The target is a bacterial YgiT-type zinc finger domain-containing protein.

Target sequence: MMKYDPCEYCDGQVKKQNVRVDHWWKSKLVVIENVPVGVCSRCGERYYEADILRRLDRIAQGEVASVRQMKISVADYRRIMAA

Starting binder sequence: SKMEELLERNKEVALKAIEEALKRMNIPYESIEVKKEKIKPDKVAIRFVVKKKDGEPIRFALIFSPEGNLIAATKPEGIDFIKELVAIVEKRLQ

The two are predicted to dock like this:
Amino acid sequence: MMKYDPCEYCDGQVKKQNVRVDHWWKSKLVVIENVPVGVCSRCGERYYEADILRRLDRIAQGEVASVRQMKISVADYRRIMAA
Amino acid sequence: SKMEELLERNKEVALKAIEEALKRMNIPYESIEVKKEKIKPDKVAIRFVVKKKDGEPIRFALIFSPEGNLIAATKPEGIDFIKELVAIVEKRLQ
């Protein structure tokens, strides 16, 4: 069992959790679910192990078994409904 | 000491890699700062802040093993910059 040091920013406890990573590159979004990262319980800082980052890079380059699609709403704060 | 020498070497590698990552991603910046250095028996952690020309600063940490390998990185949001940076750091450490 790998233990994390206290958080670099707040000294909170860091525990491994599965999280969603929203990867933006050149205006494209790839959503990667169930990524194991260390998460600080106090401030939420994420700790990405180097081998995990390398795997995410390969996924972003299209090295995945399957990809599902999802619809995303996009709103512009400046275009609030005119009364 | 050996860990202090590791810190200095990897700090220089990281600073060059940060500049390269910023250029590759077309992120205009004003400065790259080392905010804190931490030496422990089992790792070295270096905290950085990049002051961009527009927008919020990019802050993160890189964590290295005693053997000099990058073992982890931090970022509170978004992964695109740190992923690019880590790839460059690992290449330069070869």

Every structure and binding effect described here is computed, and none has been measured.

Problem: The starting binder is the incumbent, the design to beat. What does R59->M, on its third strand, do?

Solution: The mutation is predicted to impair binding. Arginine lies against target Y9 and forms a salt bridge with target E45, whereas methionine only grazes Y9. Losing both the charge pairing and the close fit probably accounts for the cost in this design.

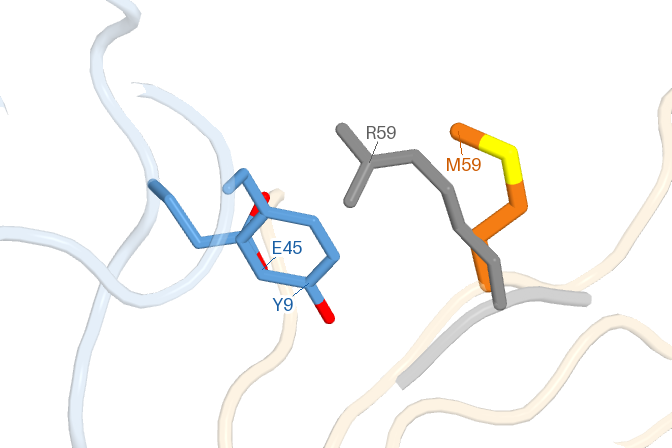
R59->M near target Y9 and E45, with the old side chain in gray, the new one in orange and target residues in blue. Dashes in these pictures mark polar contacts in a single prediction; the text follows the consensus of the predictions, so the two can differ.

Problem: How does A73->T, on the binder's fourth strand, fare?

Solution: It comes out behind in the prediction. The backbone hydrogen bond to target Y48 survives, but binder T74, K75 and P76 lose contacts with target E45, while new ones appear at target M2 and Y48. The branched side chain may disturb how this strand sits.

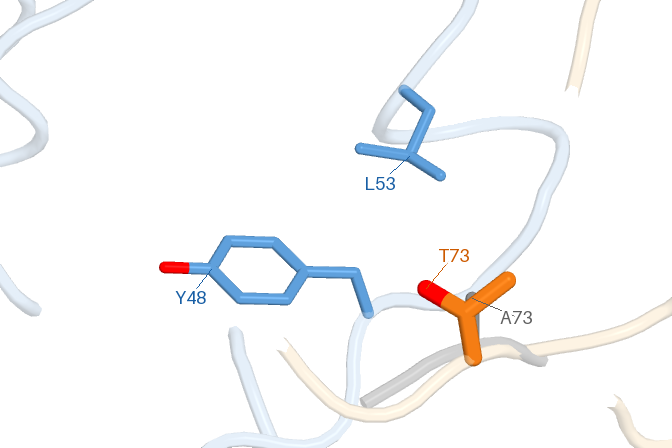
A73->T beside target Y48 and L53.

Problem: What follows from M25->H in the binder's first helix?

Solution: Predicted binding is about the same, so the incumbent stays. Neither side chain keeps up a contact with the target, which likely explains the indifference. Elsewhere, binder K43 loses its salt bridge to target D5 at no evident cost.

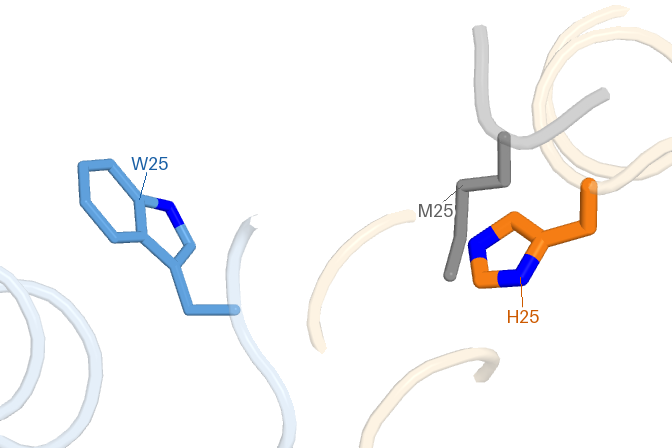
M25->H shown with target W25.

Problem: How does E90->S, in the binder's second helix, compare with the incumbent?

Solution: The two come out level in the prediction. Glutamate rests against target R54 and pairs with its charge, while serine offers R54 a hydrogen bond. That smaller polar contact seems an adequate substitute.

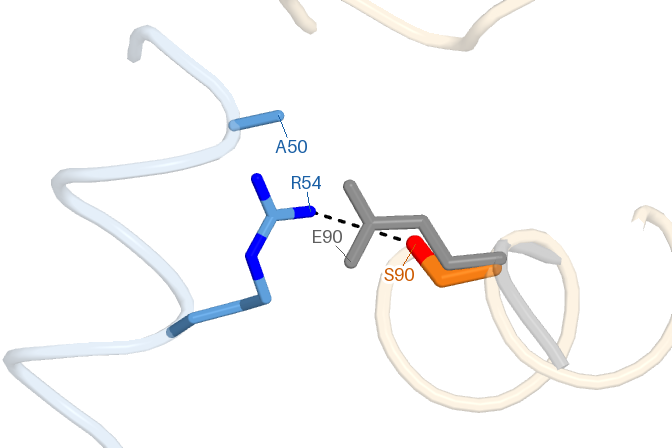
E90->S with target A50 and R54.

Problem: What is the effect of K43->R on the binder's second strand?

Solution: Modelled binding hardly moves. Arginine preserves lysine's close contact and salt bridge with target D5 and adds a hydrogen bond to the backbone of target K3. The shared positive charge appears to matter more than the extra bond.

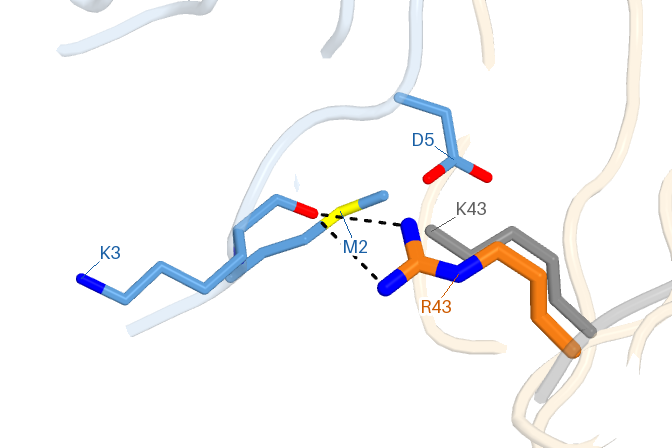
K43->R near target M2, K3 and D5.

Problem: Where does a variant with K38->E, on the binder's first strand, stand?

Solution: It falls behind the incumbent in the prediction. A salt bridge with target E8 gives way to neighboring negative charges, which presumably repel. Binder K43 picks up a bridge to E8, but binder K40 loses its own to target D5, and binder P76 parts from target E45.

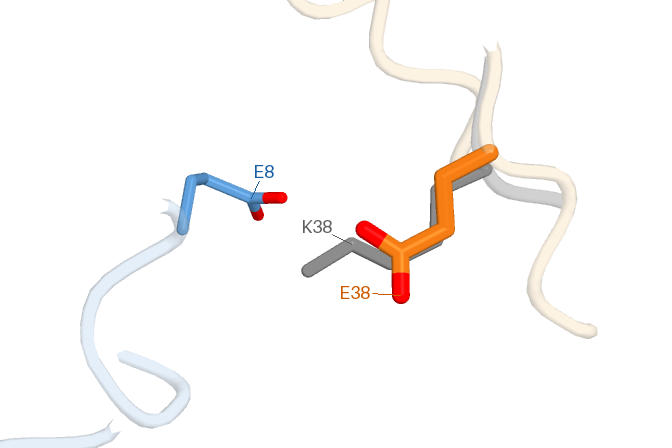
K38->E next to target E8.

Problem: What about K38->Y at the same site?

Solution: This mutation leaves predicted binding essentially unchanged. Tyrosine replaces the salt bridge by lying against target E8 and hydrogen bonding to it. Taken with the glutamate variant, this suggests that the position needs a compatible partner for E8, though not necessarily a charged one.

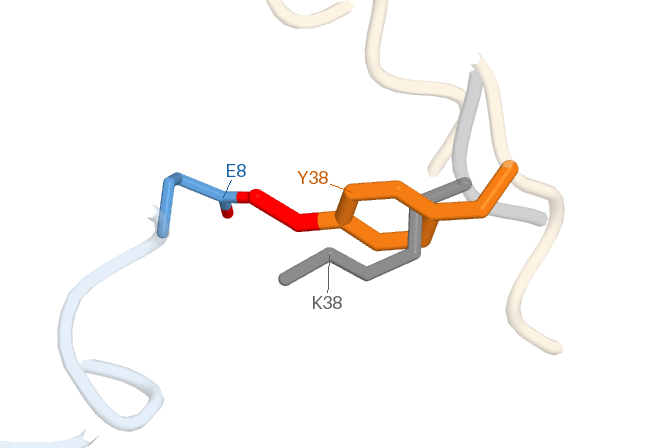
K38->Y next to target E8.

Problem: How does I79->F, in the binder's second helix, affect binding?

Solution: The prediction shows no real difference. Isoleucine nestles among target V21, H23, Y48, L53 and L56, and phenylalanine reaches all of these except Y48. This largely nonpolar patch apparently accepts a ring without rewarding it.

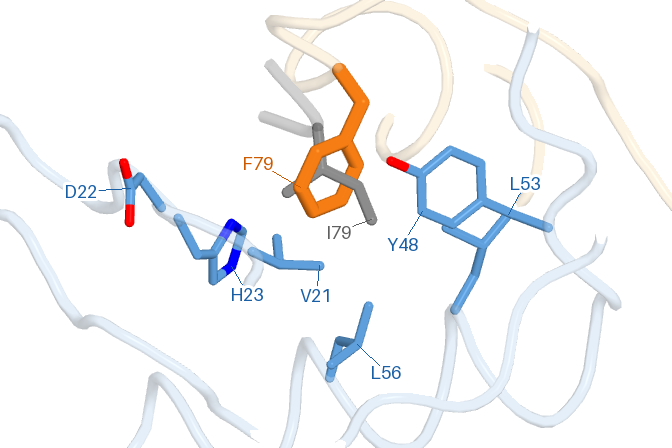
I79->F among target V21, D22, H23, Y48, L53 and L56.

Problem: What does K43->M do on the binder's second strand?

Solution: It is predicted to impair binding. The salt bridge with target D5 disappears, and methionine only brushes target D5 and E8. Since arginine serves as well as lysine here and a long neutral chain does not, positive charge is probably what this acidic loop favors.

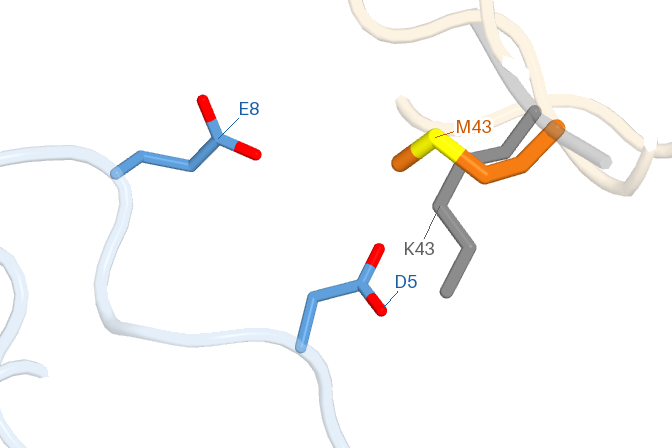
K43->M with target D5 and E8.

Problem: How does the binder respond to E90->R in its second helix?

Solution: The variant roughly ties with the incumbent in the prediction. Arginine gives up the salt bridge to target R54 and puts a like charge near it, but pairs with target D51 and touches target A50. The gains and losses may cancel.

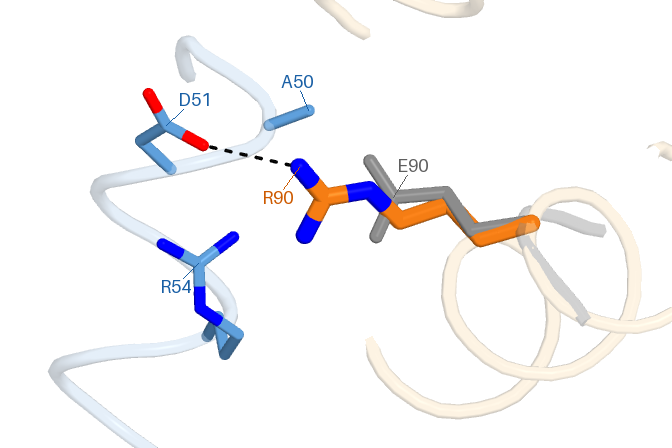
E90->R near target A50, D51 and R54.

Problem: What happens with A73->Y on the binder's fourth strand?

Solution: Predicted binding is impaired. Tyrosine keeps the backbone bond to target Y48 and adds contact with target Y48 and A50, yet binder R59, T74 and K75 all lose polar links to target E45. Threonine also disrupts contacts with E45, so extra bulk here seems to unsettle the neighboring interface.

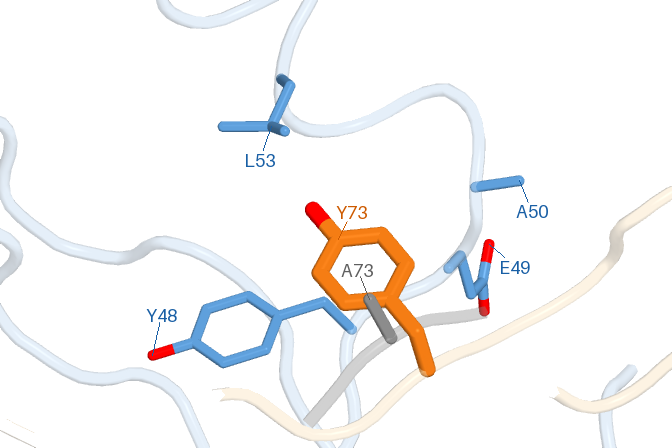
A73->Y beside target Y48, E49, A50 and L53.

Problem: How does R59->L, on the binder's third strand, turn out?

Solution: It comes out behind in the prediction, and the starting binder remains the incumbent. Leucine cannot reproduce arginine's salt bridge with target E45. However, the variant cannot be placed reliably on the target, so its contacts, including any with target Y9, are unknown.

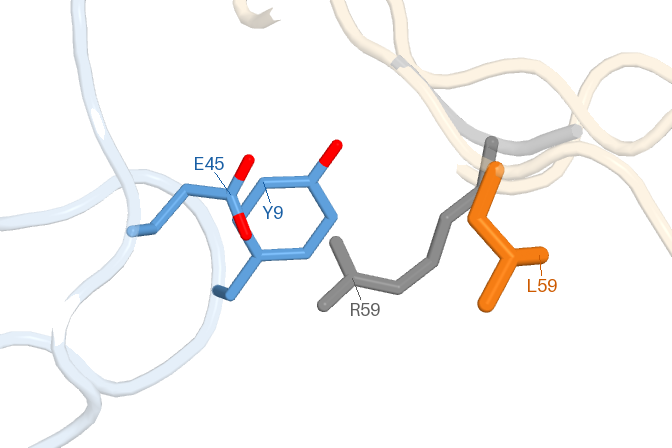
R59->L shown with target Y9 and E45.

Problem: What does K83->I, in the binder's second helix, change?

Solution: It is predicted to improve binding greatly, and this variant becomes the incumbent. Lysine contacts target H23 and forms a salt bridge with target D57. Isoleucine still touches both and also reaches target L56. Nearby, binder D80 settles against target H23 and binder I82 against target L53, suggesting that a nonpolar side chain seats the helix more snugly on the hydrophobic patch. Farther off, binder K40 gains a bridge to target E8, while binder R59 loses its contacts with target Y9 and E45.

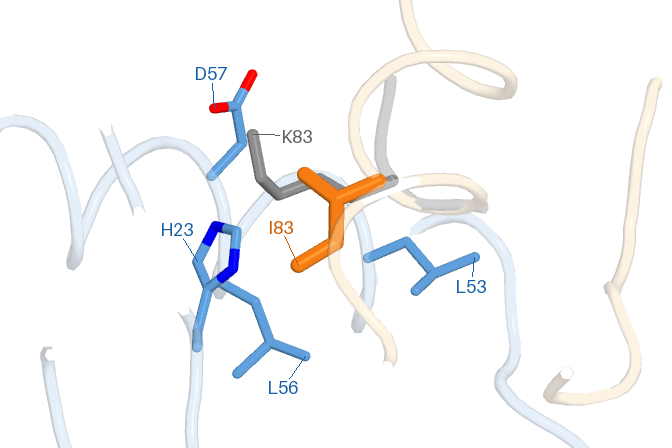
K83->I among target H23, L53, L56 and D57.

Problem: With I83 in place, what does I79->T do in the same binder helix?

Solution: Predicted binding stays about level, and the mutation is not kept. Isoleucine's contacts with target V21, H23, Y48 and L53 vanish, leaving threonine just skimming target W24. Other contacts rearrange, including a new salt bridge from binder E77 to target R46, but they do not clearly explain why the loss costs so little.

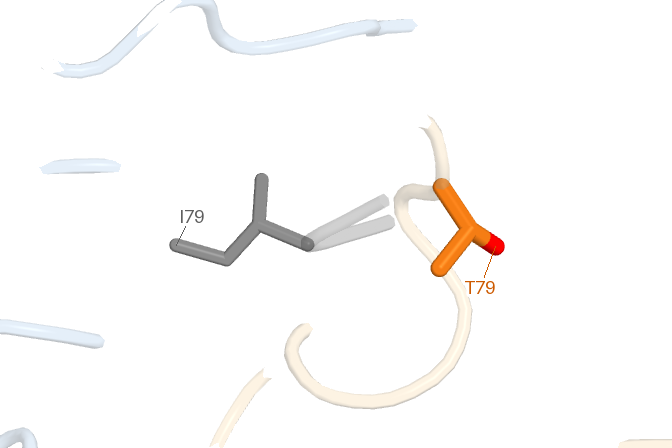
I79->T, with the old binder laid onto the new pose and no target residue near enough to draw.

Problem: How does A45->V, on the binder's second strand, compare?

Solution: It comes out ahead in the prediction and joins I83 in the incumbent. Alanine scarcely reaches target E8, whereas valine sits against it, although binder K43 loses some contact with target D5. The larger side chain plausibly fills a gap beside the carbon portion of E8.

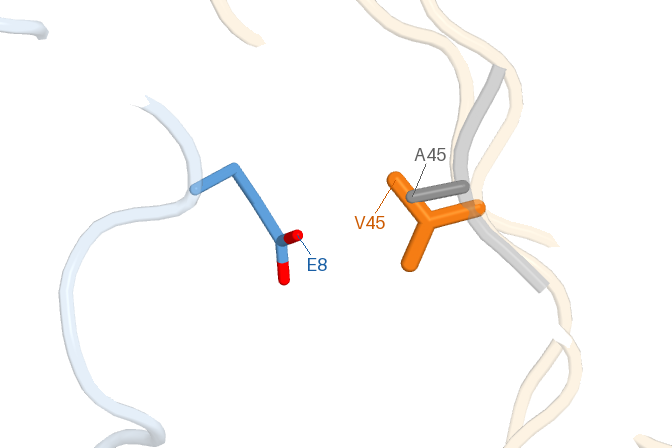
A45->V next to target E8.

Problem: What results from L70->I on the binder's fourth strand?

Solution: The mutation is predicted to improve binding and is carried forward with V45 and I83. Leucine has only a glancing contact with target A50, but isoleucine takes over the backbone hydrogen bond to A50 from binder I71. That residue now leans on target Y47 and E49, the backbone bond to target Y48 passes from binder A73 to A72, and the backbone of binder F60 bonds to target Y9. The strand pairing thus slips by one residue. Isoleucine's preference for strands may encourage this, so the benefit probably lies in the new alignment.

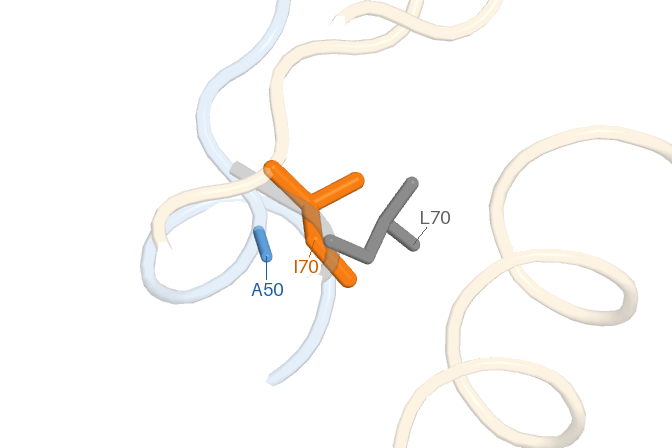
L70->I beside target A50.

Problem: What does V45->F do on the incumbent's second strand?

Solution: It makes little difference to predicted binding, so valine stays. Both side chains lie against target E8. Binder K75 gains a salt bridge with target E45 as binder R59 loses its own, a trade that may leave the ring with no net benefit.

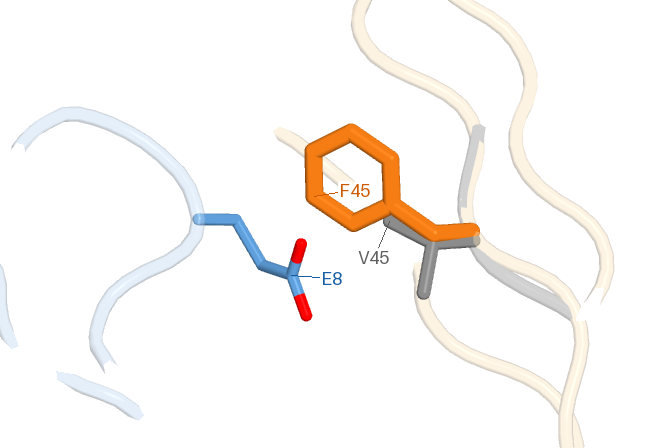
V45->F next to target E8.

Problem: How does R59->M fare on the third strand of a binder carrying V45, I70 and I83?

Solution: Here it draws level in the prediction, and arginine is retained. Methionine has no lasting hold on the target, giving up arginine's contacts with target Y9 and E45, while binder K75 meets E45 and binder I82 meets target Y48. The same mutation sets the starting binder back, so the rearranged interface seems to depend less on this arginine.

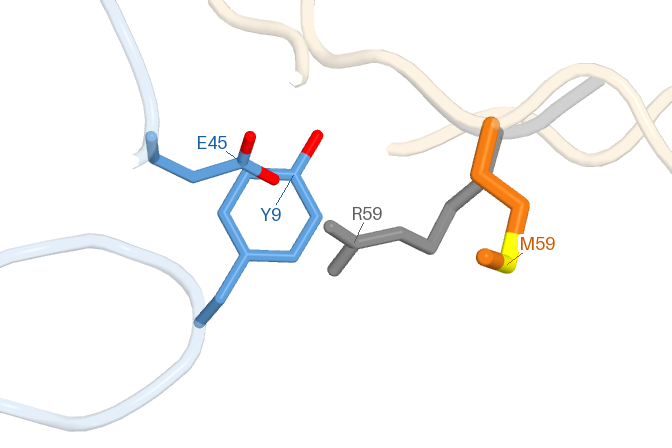
R59->M shown with target Y9 and E45.

Problem: What is the effect of V45->K on the binder's second strand?

Solution: Computed binding is much the same, and the incumbent stands. Lysine stays against target E8 and forms salt bridges with it and target D5, but binder K40 loses its bridge to E8. The lysines may simply compete for the same acidic partners.

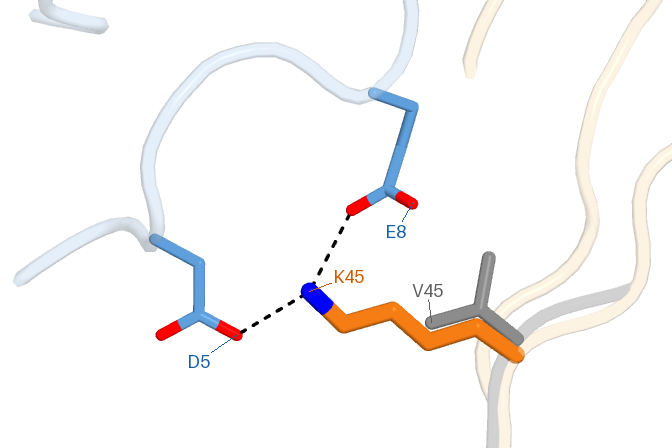
V45->K near target D5 and E8.

The best design overall carries A45->V, L70->I and K83->I. It comes out far ahead of the starting binder in the prediction, and its interface is modelled with confidence.

Final binder sequence: SKMEELLERNKEVALKAIEEALKRMNIPYESIEVKKEKIKPDKVVIRFVVKKKDGEPIRFALIFSPEGNIIAATKPEGIDFIIELVAIVEKRLQ

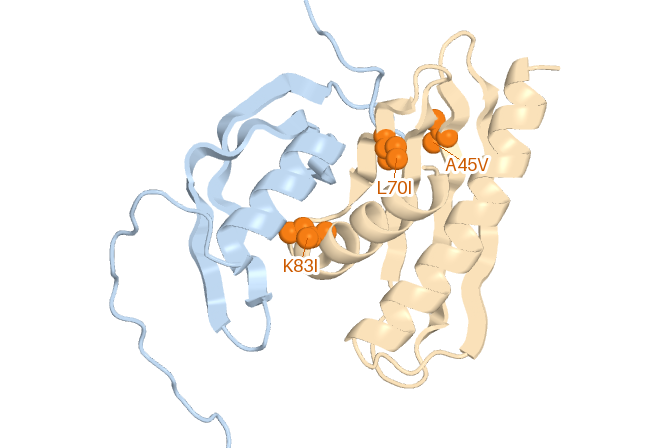
The whole final complex, with the target in pale blue, the binder in pale orange and the side chains that differ from the start as orange spheres.

Against this target, the predictions favor a binder helix with a nonpolar face. Isoleucine at binder position 83, against target H23, L56 and D57, brings the largest predicted gain, and binder I79, I82 and V86 cover the adjoining surface. Binder positions 79 and 90 tolerate quite different side chains.

They also favor a binder strand whose backbone pairs with the target from R46 to A50, with isoleucine at binder position 70. Alanine is preferred to threonine or tyrosine at binder position 73, at least in the starting alignment.

Facing the target's acidic D5 and E8, the predictions favor a positive charge at binder position 43, lysine or a hydrogen bond donor such as tyrosine at 38, and something larger than alanine at 45, where valine is enough. They argue against an acid at binder position 38, a neutral chain such as methionine at 43, and a nonpolar replacement for binder R59 unless the rest of the interface can make up for its contacts with target Y9 and E45.